Redesigning a nanobody against SphR, trial by trial

The target is the alkaline phosphatase synthesis transcriptional regulatory protein SphR, from Eubacteriales.

Target sequence: MLTGYRCGCDDYIAKPFSVNVLKQKITVLLKRTQNDKAIFKYEGLTVDYDKMLVTINDTECKLTPTEYKLLSYMTTNQGKVLTRSILLEQIWDSDGNYVDENTLSVYIRRLRAKLEKNVAAPQYVRTVFGIGYTLGE

Starting nanobody, numbered sequentially along the chain: QVQLVESGGGLVQAGGSLRLSCAASGSIFRYLVFGWYRQAPGKERELVAAISSIRGSTYYADSVKGRFTISRDNAKNTVYLQMNSLKPEDTAVYYCAAQYLDRIDLYWGQGTQVTVSS

A model of the two together, with the target as the first chain:
Amino acid sequence: MLTGYRCGCDDYIAKPFSVNVLKQKITVLLKRTQNDKAIFKYEGLTVDYDKMLVTINDTECKLTPTEYKLLSYMTTNQGKVLTRSILLEQIWDSDGNYVDENTLSVYIRRLRAKLEKNVAAPQYVRTVFGIGYTLGE
Amino acid sequence: QVQLVESGGGLVQAGGSLRLSCAASGSIFRYLVFGWYRQAPGKERELVAAISSIRGSTYYADSVKGRFTISRDNAKNTVYLQMNSLKPEDTAVYYCAAQYLDRIDLYWGQGTQVTVSS
Repeated sequence: MLTGYRCGCDDYIAKPFSVNVLKQKITVLLKRTQNDKAIFKYEGLTVDYDKMLVTINDTECKLTPTEYKLLSYMTTNQGKVLTRSILLEQIWDSDGNYVDENTLSVYIRRLRAKLEKNVAAPQYVRTVFGIGYTLGE
Repeated sequence: QVQLVESGGGLVQAGGSLRLSCAASGSIFRYLVFGWYRQAPGKERELVAAISSIRGSTYYADSVKGRFTISRDNAKNTVYLQMNSLKPEDTAVYYCAAQYLDRIDLYWGQGTQVTVSS
């Protein structure tokens, strides 16, 4: 668990003189908070990106490097519909390792086996019929 | 090999209701997710409703939302499409489709005709 993690507000807001300066500092702070996000949480799933540590209901979940890469991409894109082609491109093709279409299915199955209480009714790695997958709702 | 058999189509007056059934066999039902497609003459096949898992979300095309309800009965290995407030533009061949939770490839039934008269 990332016990010492704290919100590092990197800039003080200049109060007296400029709405535009305040608006800009708020925008930068929001981007930094988003870019500095080290922990993903959704229900019982936690991903610590700095440690590459995944837990389910506070129990460590050991993933292979490719399984972690897949989960990390999905959690970073929580709620978005991720097509087969997007996932193949992002997880394998970006490394120059073009794989057949069944490879994704194998890793989805493996990931669900490690994360889901009931693989027939997934809570985290969900199927979007005819399109692809999404993380959560 | 997944096999799908549709039934419940027919002729109905506008404003009426029909319930389509899709019996699935040849695979473990709980590992399948389902959709209903329709194809009117001269039109492309379109997805009208889908149901992903026992507690998963449903999807409805805007043209049928509020009128159609997809459901599944795991004890009977059957998927239903309850179609209410039918309109002539709902006239089409309706197809049940299935896929495994971890795959995208679709298996298709043979289709059942629904005709809505004015």

Every structure and every outcome below is a structure prediction model's reading of the interface; none was measured in a laboratory.

Trial 1 makes a single mutation in CDR1 of the starting design, Y31I, and it is predicted to be strongly damaging. In the parent, the binder's Y31 rests against A120, a small residue in a loop of the target. With I31 the model no longer settles on a confident placement, so there are no new contacts to compare. Isoleucine is greasy but has neither the ring nor the hydroxyl of tyrosine, which may make it a poorer partner here. Still, one modest contact does not explain so large a drop. The starting design remains the parent.

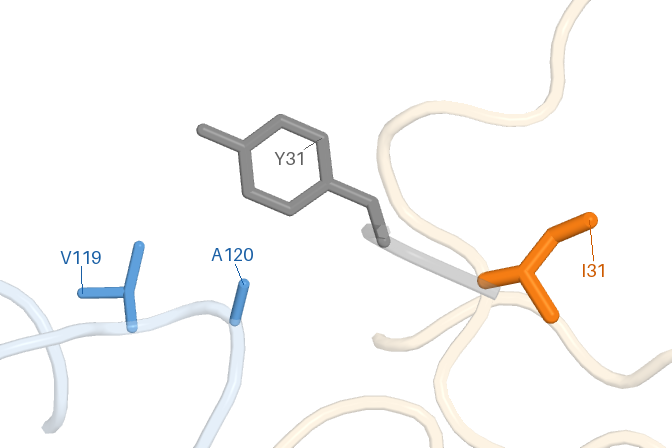
Y31I in CDR1, with the variant laid onto the earlier design's pose: old side chain gray, new one orange, and target residues V119 and A120 blue. Here and below, any dashes link polar atoms that lie close in one sampled model; the text follows the consensus of the predictions, so the two can differ.

Trial 2 returns to position 31 and adds a CDR2 change: Y31D+S52T. Predicted affinity increases, by a plain margin. D31 has no lasting contact with the target, so the touch on A120 is given up. T52, where the parent's serine had no steady partner, now lightly brushes the target's T127 and F129. A charged aspartate can sit comfortably in water without a partner, as isoleucine cannot, which may be why this position accepts one and not the other. The trial cannot say which mutation brings the gain. Both are carried forward into the new parent.

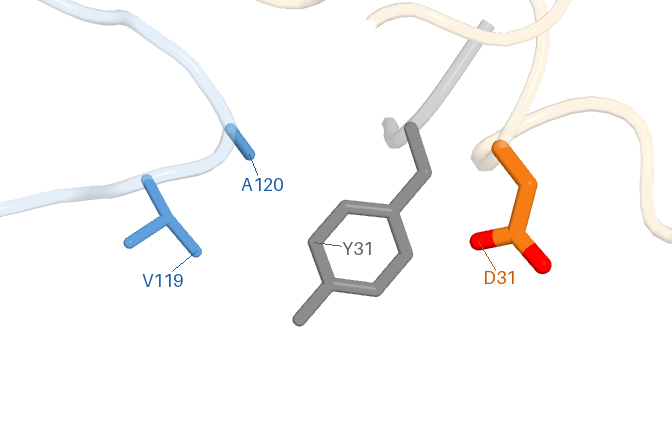
Y31D in CDR1, near target residues V119 and A120.

Trial 3 pairs a CDR2 mutation with one in CDR3, R55N+Q99V, and the pair is strongly disfavored by the calculation. In the parent, R55 lies against the target's A121. Q99 does more: it rests on F129, and its side chain hydrogen-bonds to the backbone of G130. The variant yields no confident pose. Valine could still offer a nonpolar surface to F129, but it cannot form a side-chain hydrogen bond, and that loss probably contributes. How much R55N adds is unknown. The parent is unchanged.

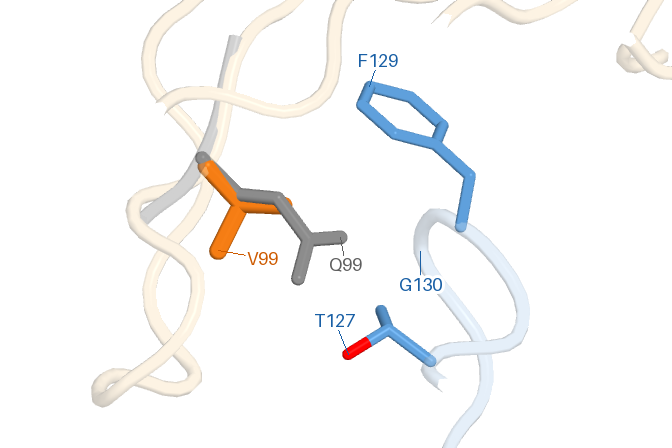
Q99V in CDR3, with the variant laid onto the earlier design's pose, near target residues T127, F129 and G130.

Trial 4 trims two nonpolar side chains, with F34L in CDR1 and L101V in CDR3. The result is predicted to bind far more weakly. The parent's F34 only grazes F129, while L101 is busier: its side chain sits against the target's A120 and P122, and its backbone hydrogen-bonds to R112 and T127. No reliable arrangement emerges for the variant. Valine is shorter than leucine and may fill the space beside A120 and P122 less well, though the two mutations cannot be separated. Neither is kept.

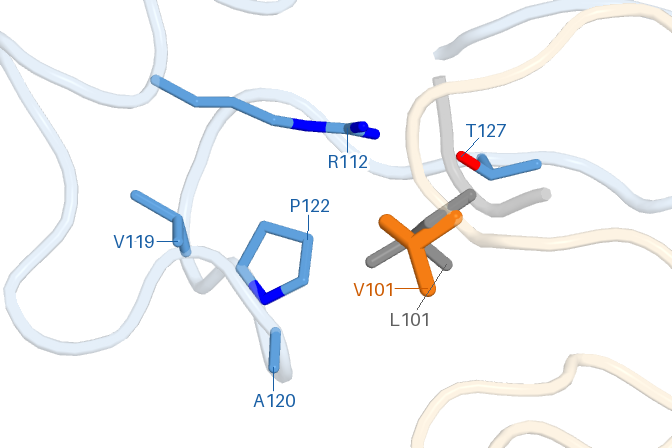
L101V in CDR3, near target residues R112, V119, A120, P122 and T127.

Trial 5 changes two neighbors in CDR3, I104H+D105W, and predicted affinity decreases. In the parent, I104 nestles against the target's I131, G132 and Y133, and D105 forms a salt bridge with R84. In the variant the binder sits differently: H104 now lies on F129, and the side chain of W105 hydrogen-bonds to the backbone of F129. Tryptophan carries no negative charge to pair with R84, so the new contacts probably do not make up for the old ones. The parent stays as it was.

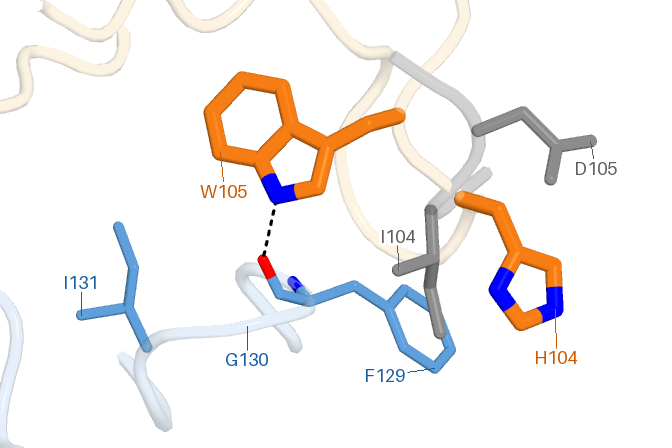
I104H and D105W in CDR3, with the old binder laid onto the new pose, near target residues F129, G130 and I131.

Trial 6 combines I54V in CDR2 with D105P in CDR3, and is predicted to be strongly damaging. The parent's I54 leans on A120 of the target; V54 loses that contact and only skims E137. P105 has no steady partner at all, and the whole pose shifts. Proline is uncharged, so the salt bridge to the target's R84 cannot form, a likely part of the loss. The smaller change at position 54 may matter too. Both mutations are dropped.

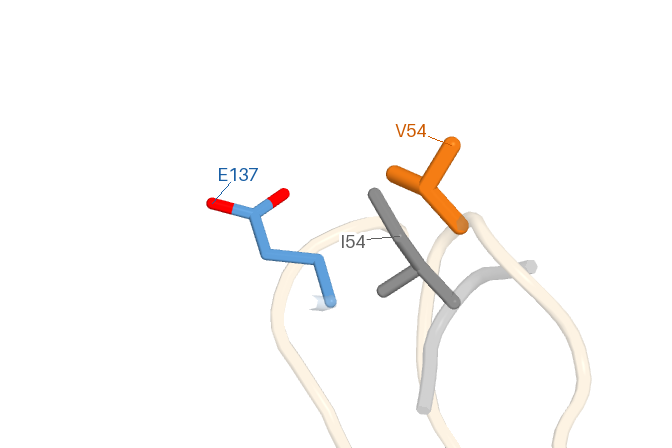
I54V in CDR2, with the old binder laid onto the new pose, near target residue E137.

Trial 7 tests V33A in CDR1 together with I104F in CDR3. This pair is predicted to bind more weakly. A33 still meets F129, as V33 did, but with a smaller side chain. F104 keeps the target's G132 and Y133, adds R84 and the target's own L104, and loses I131. Elsewhere, S57 gains a hydrogen bond to R126, while I54 leaves A120, L106 leaves G130, and the salt bridge between D105 and R84 disappears. Perhaps the bulk of phenylalanine disturbs the neighboring aspartate. The parent is retained.

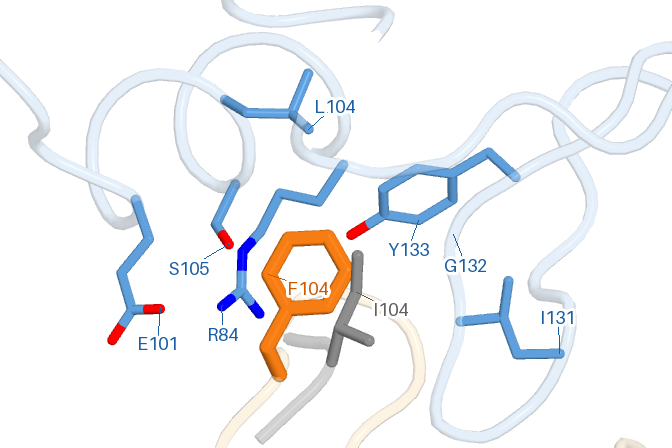
I104F in CDR3, near target residues R84, E101, L104, S105, I131, G132 and Y133.

Trial 8 mutates CDR2 and CDR3 again, as S53T+L101K, and the calculation disfavors it by a wide margin. S53 makes only slight contact with the target's A120 and A121. L101 has its nonpolar side chain on A120 and P122, with backbone hydrogen bonds to R112 and T127. The model finds no trustworthy pose for the variant. A charged lysine is an unlikely match for the nonpolar surface of A120 and P122, which may account for much of the damage, although S53T was present as well. Nothing is carried forward.

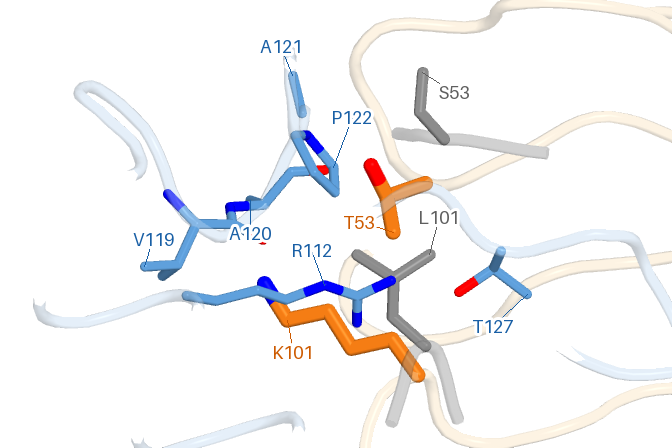
S53T and L101K, with the variant laid onto the earlier design's pose, near target residues R112, V119, A120, A121, P122 and T127.

Trial 9 is a single CDR2 mutation, S57R, and predicted affinity falls sharply. In the parent, the small S57 lightly touches R126 of the target. Its replacement leaves the model without a confident pose. Arginine would bring a second positive charge close to R126, so repulsion is a reasonable inference, and here no other mutation clouds the result. The parent keeps its serine.

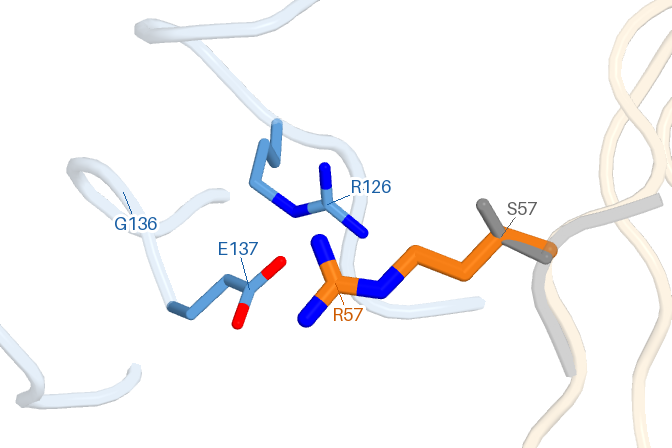
S57R in CDR2, with the variant laid onto the earlier design's pose, near target residues R126, G136 and E137.

Trial 10 reverts one earlier change and revisits CDR3, with T52S+I104F. It is predicted to be strongly damaging. T52 brushes the target's T127 and F129, and serine, lacking threonine's methyl group, offers less to touch. I104 sits against I131, G132 and Y133, where phenylalanine is bulkier and may fit poorly. With no confident pose, the contacts cannot show which mutation does the harm. T52 and I104 both stay.

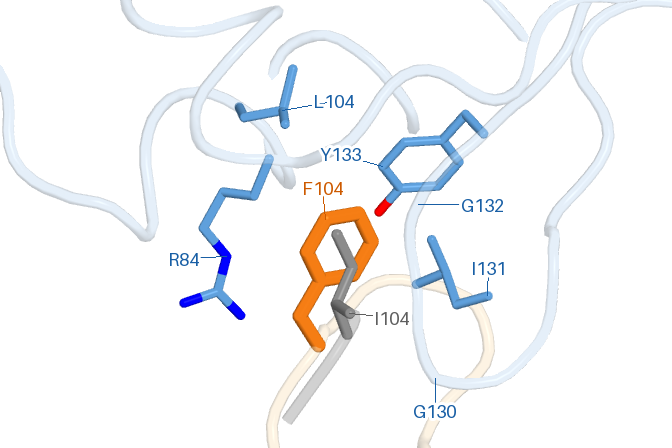
I104F in CDR3, with the variant laid onto the earlier design's pose, near target residues R84, L104, G130, I131, G132 and Y133.

Trial 11 joins V33F in CDR1 to S53G in CDR2, and the pair is favored by the calculation, with a plain gain. V33 touched only F129; F33 covers F129 and also reaches the target's P122 and T127. G53 keeps the same faint contact with A120 and A121. T52 now rests more firmly on F129, and D102 on R109, while I54 loses A120 and R55 loses A121. The larger aromatic surface of F33 is the likeliest source of the gain, but S53G is not tested alone. Both mutations join the parent.

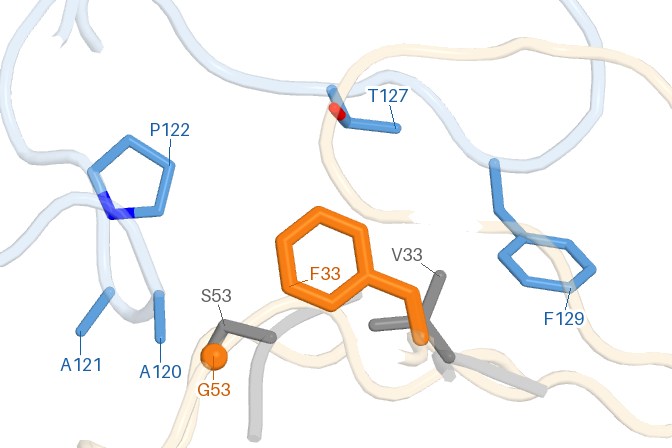
V33F in CDR1 and S53G in CDR2, near target residues A120, A121, P122, T127 and F129.

Trial 12 puts G53D in CDR2 alongside D105P in CDR3, and the outcome is a large predicted loss. G53 hardly meets A120 and A121. D105 pairs with the target's R84, though it also lies near the like-charged E101. The variant has no dependable pose. As proline has no charge to offer R84, losing the salt bridge is a plausible cause, with an unknown share due to G53D. The parent does not change.

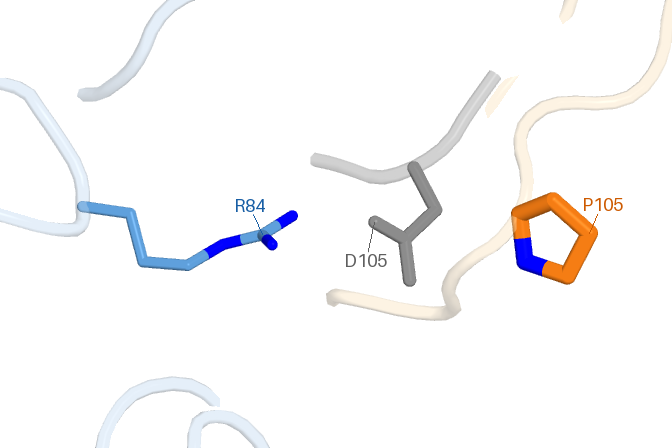
D105P in CDR3, with the variant laid onto the earlier design's pose, near target residue R84.

Trial 13 changes two CDR3 positions, A98L+R103K, and is predicted to bind far more weakly. A98 just reaches F129, and R103 has light contact with the target's N102, S105 and Y133. Again no confident pose results. Lysine keeps the positive charge of R103, so charge loss is not the reason; leucine's extra bulk at position 98 may be, but the contacts do not settle it. Neither mutation survives.

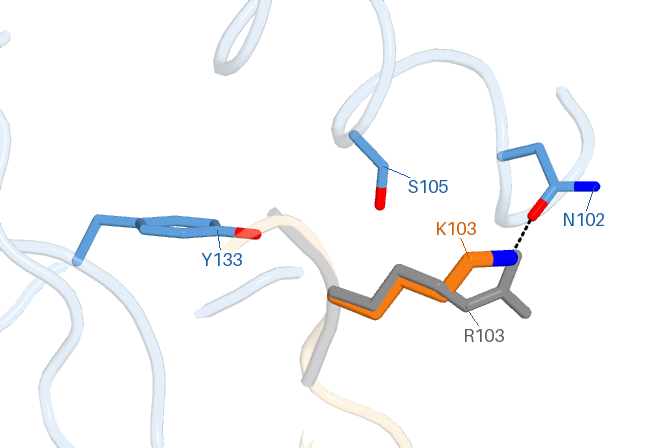
R103K in CDR3, near target residues N102, S105 and Y133.

Trial 14 sets R55K in CDR2 beside I104F in CDR3, and the calculation strongly disfavors the pair. R55 has no steady target contact in this parent, and lysine preserves its charge. I104, by contrast, lies along G130, I131, G132 and Y133. Phenylalanine's size is therefore the more likely problem, though without a confident pose this remains an inference. The parent holds.

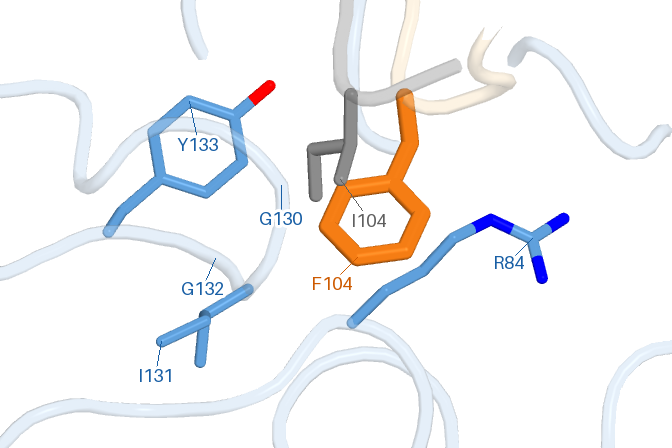
I104F in CDR3, near target residues R84, G130, I131, G132 and Y133.

Trial 15 makes one mutation, Y59S in CDR2, and it is predicted to be highly advantageous. Neither Y59 nor S59 has a steady contact with the target, so the benefit must be indirect. Elsewhere in CDR2, I54 returns to A120 and adds a hydrogen bond between the two backbones. Swapping a bulky ring for a small side chain may let the loop settle closer, but the contacts explain only part of so large a gain. Y59S is carried forward.

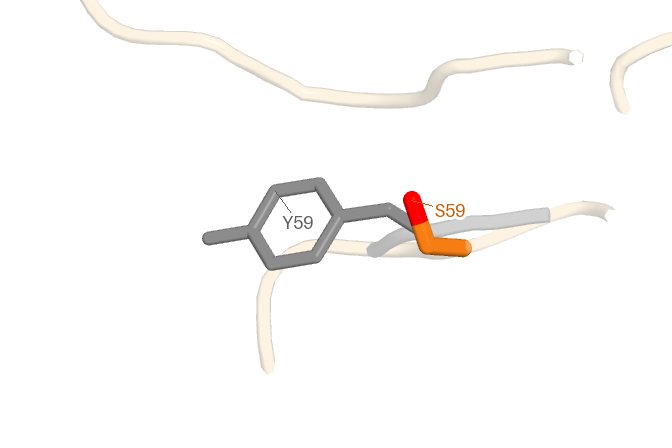
Y59S in CDR2, where no target residue is close enough to be drawn.

This last parent is the best design overall, and is predicted to bind far more tightly than the starting one. It carries Y31D, V33F, S52T, S53G and Y59S.

Final sequence: QVQLVESGGGLVQAGGSLRLSCAASGSIFRDLFFGWYRQAPGKERELVAAITGIRGSTSYADSVKGRFTISRDNAKNTVYLQMNSLKPEDTAVYYCAAQYLDRIDLYWGQGTQVTVSS

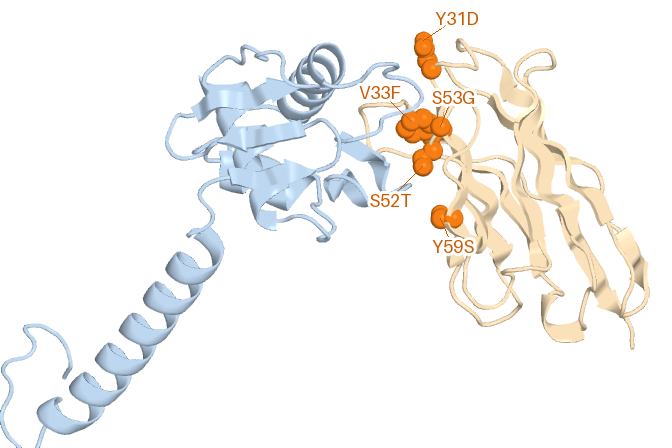
The whole final complex, with the target pale blue, the binder pale orange, and the side chains that differ from the start shown as orange spheres.

What the predictions favor is a binder built around the target's F129. F33, Y37, A50, T52, A97, Q99 and L106 all meet it. Position 33 seems to want a large aromatic, and position 99 a side chain that can hydrogen-bond to the backbone of G130. Position 101 suits leucine, against A120; both valine and lysine fail there, though always with a second mutation. Position 104 suits isoleucine, along the strand residues I131, G132 and Y133; phenylalanine and histidine fare worse, again never alone. Position 105 appears to need a negative charge for R84, since proline and tryptophan both lose in combination. D102 also pairs with the target's R109, but it was never varied.

In CDR2, keep I54 on A120, T52 near F129, and small residues at 53 and 59. The evidence at 59 is the cleanest, because that mutation was tried alone. Avoid adding positive charge at 57, beside R126, and avoid isoleucine at 31, where aspartate is accepted.